Mutating a minibinder against a Thermogutta protein

The starting design is a 69-residue minibinder that lays two helices across the strands and loops of a carboxypeptidase regulatory-like domain-containing protein from Thermogutta.

Target sequence: MKHVTFAALVSAALIGLAGCGDSGPSTTQVKGVVIYRGQPVEQATVMFSPVQEGKGLPAVGQTNAAGEFELLTGNKTGAVPGDYVVAISKTELVPTGEKVPKPEGGVEDVMTSKDLLPPIYKLSSTSPLKVTVEAGKRNEYKFELEDAPQAGGSR

Starting binder: MDEKEKAALKEAKKQIRQFKQMREGAKTNPKLRKILKQKIPDYLQDLIDLIKEYPEFEEYYEEMKELLL

On the binder's first helix, Gln18 and Met22 meet target Met47. On the second, Ile35 rests on target Val60, Gly61 and Gln62, while Asp46 forms a salt bridge with target Lys122. Every structure and binding outcome here is predicted, and none has been measured.

What happens with Q21I and I35N, when binder Gln21 only grazes target Leu57 and Pro58, and Ile35 covers the Val60 strand? Predicted binding is greatly reduced, and no reliable pose emerges. A polar asparagine may suit that strand poorly, though the mutations are not tested separately.

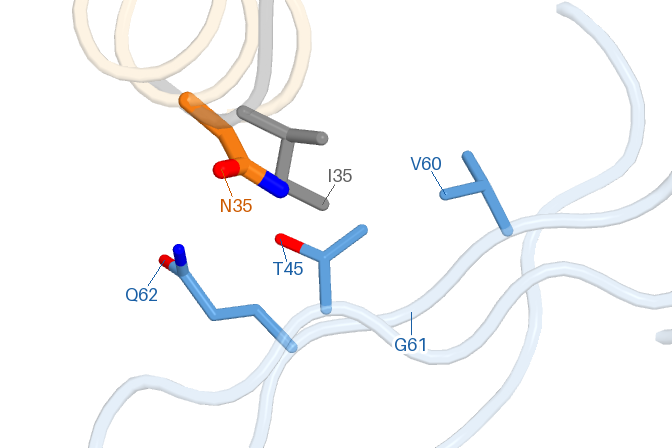
I35N overlaid on the earlier pose, with the old side chain gray, the new one orange, and target Thr45, Val60, Gly61 and Gln62 blue. Each close-up shows one of several predicted models, with close polar atoms joined by dashes; the text counts only contacts that most of the models share.

Can D2S matter, at a binder loop position with no lasting target contact? Computed binding goes up, and this mutant becomes the running best. Serine makes no steady contact either, so the interface offers no explanation.

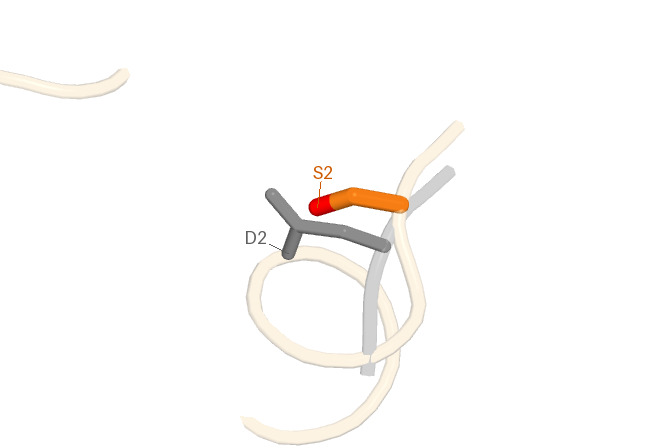
D2S, with the old binder laid onto the new pose and no target residue nearby.

How about Q18M, M22L, Q38N and D42N together? Binder Gln18 and Met22 share target Met47, while Gln18, Gln38 and Asp42 hydrogen-bond to target Ser49, Gln62 and Thr91 respectively. The mutant comes out far behind in the prediction. Both asparagines keep their bonds, so losing the Ser49 bond and Met47 packing is the likelier cost.

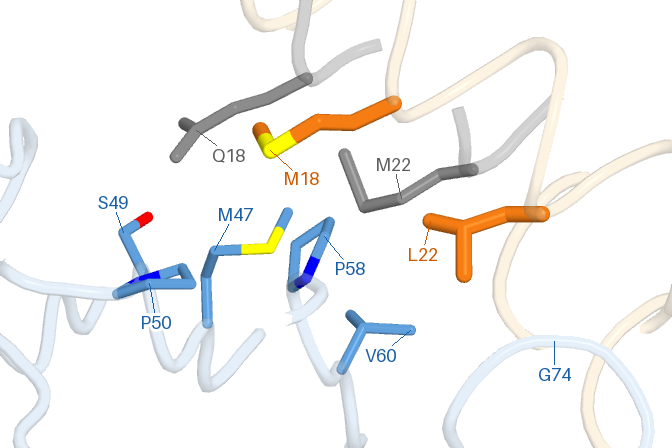
Q18M and M22L beside target Met47, Ser49, Pro58 and Val60.

What do Q18R and G25H do, replacing the binder's Ser49 partner and a glycine that skims target Gly74 and Asn75? Computed binding drops steeply. Arginine bonds to the backbone of target Pro50, histidine leans on target Leu57 and Gly74, and the pose shifts, perhaps to accommodate the extra bulk.

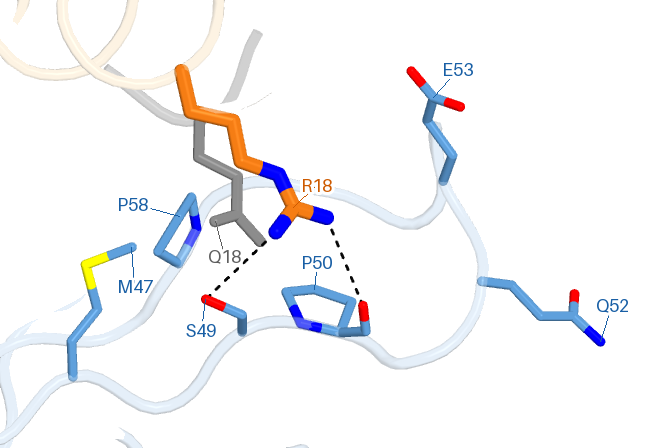
Q18R beside target Met47, Ser49, Pro50 and Pro58.

Where do Q21N, N29Y, I35M and D46S lead? In order, the old residues touch the target's Pro58, Gly74 backbone, Val60 strand and Lys122. This is expected to be a much weaker binder, and it cannot be placed with confidence. Disturbing packing and a salt bridge together may be too much.

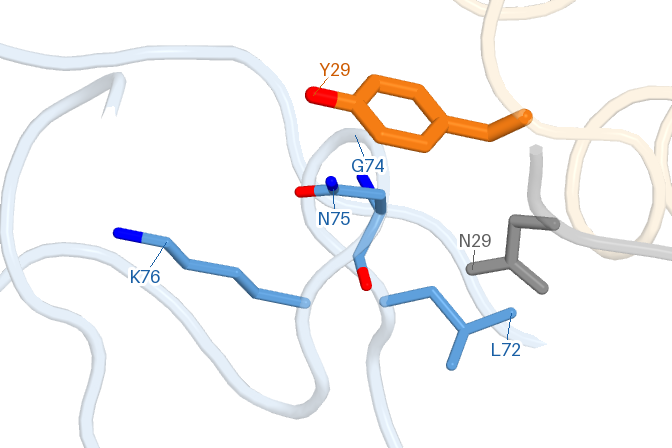
N29Y overlaid on the earlier pose, near target Leu72, Gly74 and Asn75.

And Q15M, Q18N, Q21I and D42K? Binder Gln15 brushes target Leu123, Gln18 and Gln21 share target Pro58, and Asp42 bonds to target Thr91. Predicted binding is sharply reduced. Lysine reaches target Thr91 and Leu93, while asparagine keeps target Ser49 but leaves Met47. No single cause stands out.

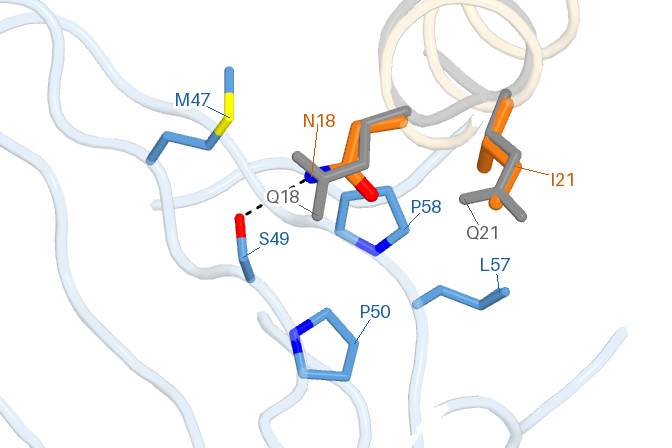
Q18N and Q21I near target Met47, Ser49 and Pro58.

What follows from K14H, L32F, I35K and P41I? The first three binder positions touch target Ser124, Gly74 and the Val60 strand, while Pro41 has no regular partner. Computed binding falls a long way, leaving no dependable pose. A charge against nonpolar Val60 is one plausible cause.

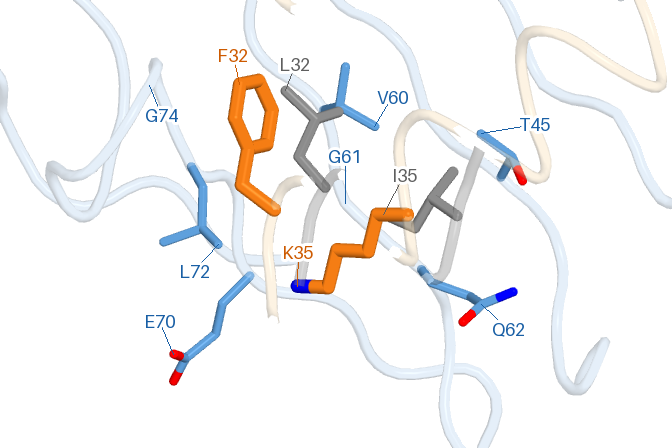
I35K and L32F near target Val60, Gln62, Leu72 and Gly74.

How do E11Y and P41V fare, when binder Glu11 touches target Leu123 and bonds to Ser125, and Pro41 sits free of the target? The prediction puts this mutant far behind. Tyrosine lies against both target residues without the hydrogen bond, which may be the cost. Valine finds no partner.

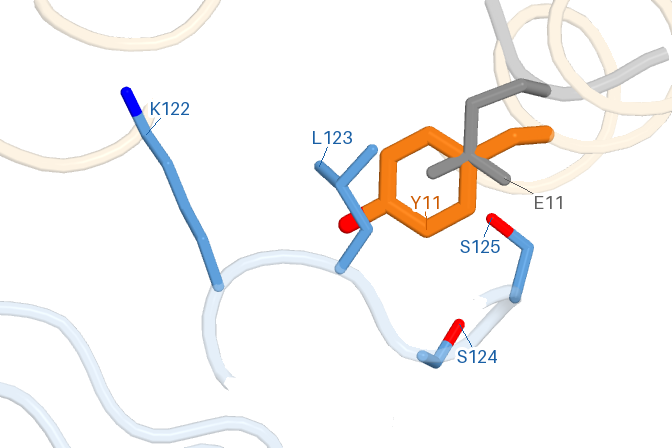
E11Y beside target Leu123, Ser124 and Ser125.

What of Q21I and Q38K, where one binder glutamine rests on target Pro58 and the other bonds to target Gln62? Predicted binding is improved, and both mutations join the running best. Isoleucine stays on Pro58, while lysine only brushes target Gln62 and Thr91. A nonpolar side chain may suit the proline ring, though either mutation could be responsible.

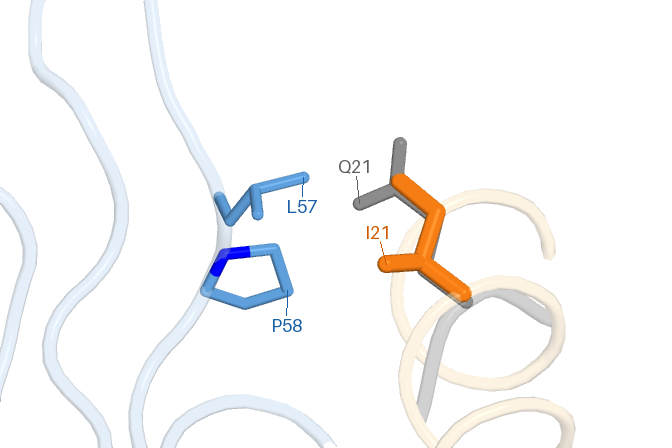
Q21I beside target Leu57 and Pro58.

What if K14R and D42F replace the binder residues that bond to target Ser124 and Thr91? A much weaker binder is expected. Phenylalanine covers target Thr91, Glu92 and Leu93, but arginine only grazes the surface. The new packing may not repay the lost hydrogen bonds here.

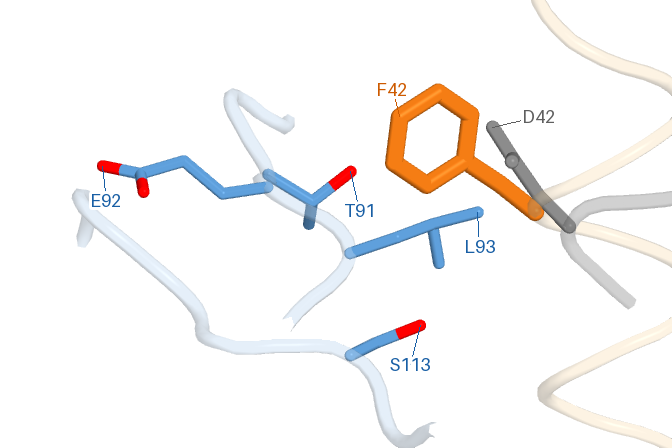
D42F beside target Thr91, Glu92, Leu93 and Ser113.

Does the answer change if K14R and D42F come with K4R and K39V? Binder Lys4 has no steady partner, while Lys39 touches target Thr45 and bonds to Ser89. This mutant comes out ahead in the prediction, and all four are carried forward. Valine keeps Thr45, Arg14 settles on target Ser124, and Phe42 covers the same patch. Binder Glu11 gains backbone bonds to target Ser124 and Ser125, and binder Phe19 meets target Met47. The reversal traces to K4R, K39V or both, with valine likelier because it lies in the interface.

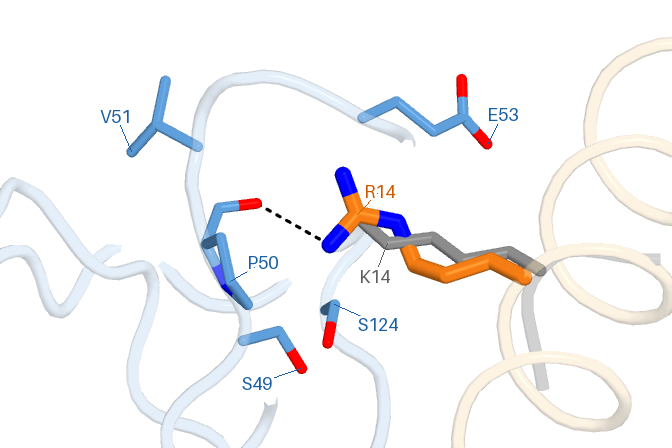
K14R near target Ser49, Pro50, Glu53 and Ser124.

Do A7E and K37L make a difference, when neither binder position holds a target contact? Computed binding goes down. Neither new side chain engages the target, so the contacts leave this unexplained.

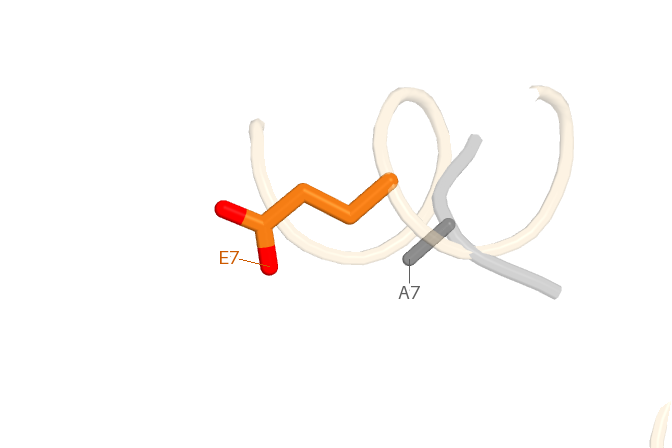
A7E, with no target residue close enough to draw.

What comes of E11Y, L32F, K38N and F42K? The old residues meet the target's Ser125 loop, Gly74, Gln43 backbone and Leu93 patch respectively. Predicted binding is greatly reduced. Binder Phe32 spreads onto target Val60 and Leu72, but the hydrogen bonds from positions 11 and 38 vanish, and Lys42 touches only target Thr91. Those losses probably outweigh the gain.

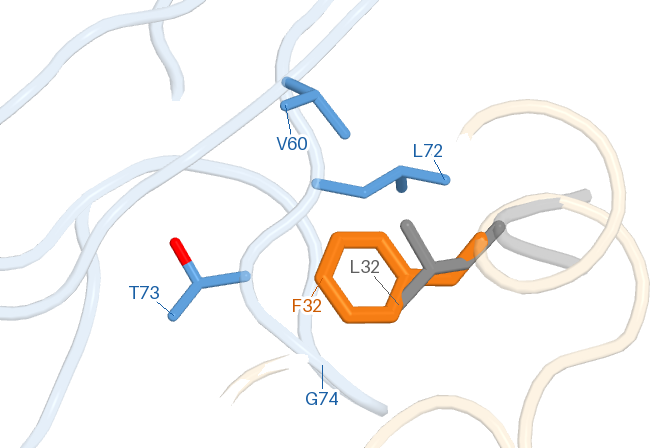
L32F beside target Val60, Leu72, Thr73 and Gly74.

How does the binder take R17Y, Q18N, D46E and K52N? Its Arg17 and Asp46 pair with target Glu53 and Lys122, Gln18 bonds to target Ser49, and Lys52 has no partner. The mutant falls behind in the prediction. Asn18 keeps its bond, but tyrosine loses the salt bridge, and Glu46, though still paired, approaches the like charge of target Asp115. Either electrostatic change could contribute.

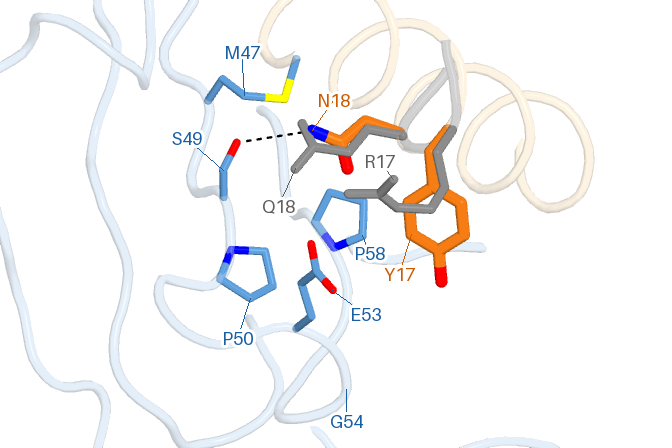
Q18N and R17Y near target Ser49, Glu53 and Pro58.

What does Q15M do alone, where binder Gln15 lightly touches target Leu123? It is expected to give a weaker binder. Methionine reaches target Met47, but binder Glu11 loses its backbone bond to target Ser124, suggesting that the added packing unsettles a neighbour.

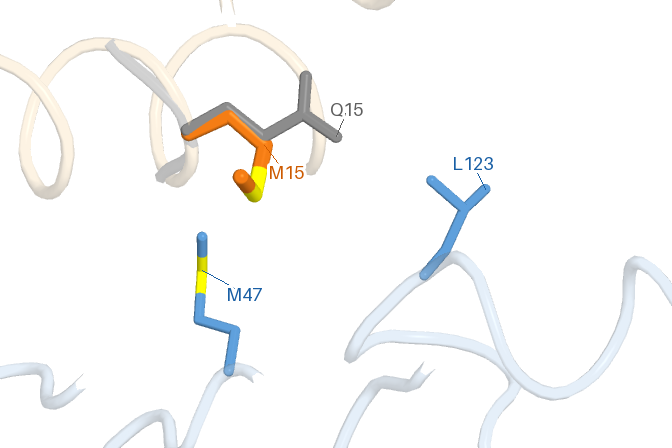
Q15M with target Met47 and Leu123.

Will P41R matter, replacing a proline in the binder's second helix that has no stable target contact? Predicted binding is reduced. Arginine finds no partner, and binder Arg14 leaves target Ser124. The proline may help shape the helix, although the contacts do not establish this.

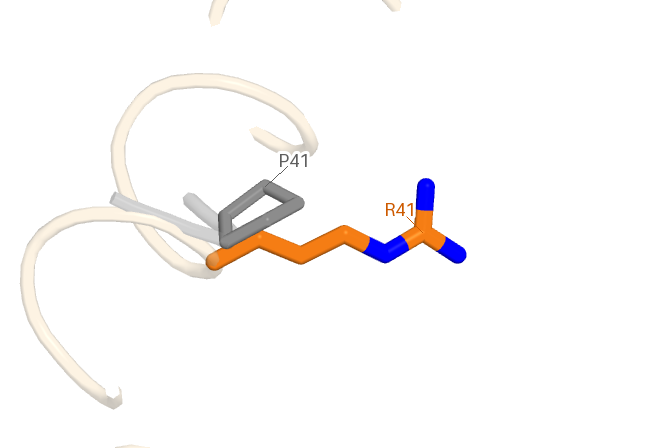
P41R, with no target residue in drawing range.

What about K31W, I35V, K38Q and F42N? Binder Lys31 skims target Leu72, and the others meet the target's Val60 strand, Gln43 backbone and Leu93 patch. Computed binding goes down sharply. Tryptophan adds packing and glutamine bonds to target Gln62, but valine gives up target Gly61, and asparagine loses target Glu92 and Leu93. Shrinking those two side chains is a plausible cause.

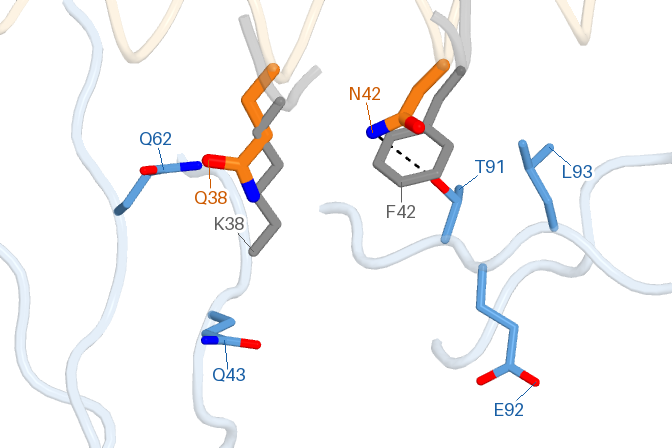
F42N and K38Q near target Gln43, Gln62, Thr91 and Leu93.

The best design overall carries D2S, K4R, K14R, Q21I, Q38K, K39V and D42F. Its interface is confidently modelled, and it is expected to be a far stronger binder than the starting design.

Final binder: MSEREKAALKEAKRQIRQFKIMREGAKTNPKLRKILKKVIPFYLQDLIDLIKEYPEFEEYYEEMKELLL

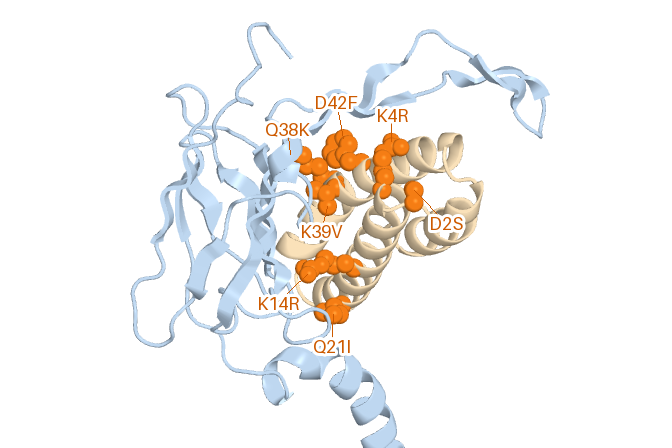
The final complex, with the target pale blue, the binder pale orange and the mutated side chains as orange spheres.

So what does this target want? The predictions favor a nonpolar core: binder Phe19, Ile21 and Met22 over the target's Met47 and Pro58 patch, Ile35 on target Val60 to Gln62, Val39 on target Thr45, and Phe42 on target Thr91 to Leu93. Phe42 and Arg14 are favored only alongside Val39 and Arg4.

Around that core, they favor matched polar partners: binder Glu11 with target Ser124 and Ser125, Gln18 with target Ser49, Arg17 with target Glu53, and Asp46 with target Lys122. They disfavor methionine at binder position 15 and arginine at 41. Replacing binder Glu11, Gln18 or Ile35 also fares poorly in the predictions, although that evidence comes entirely from mutants with several changes.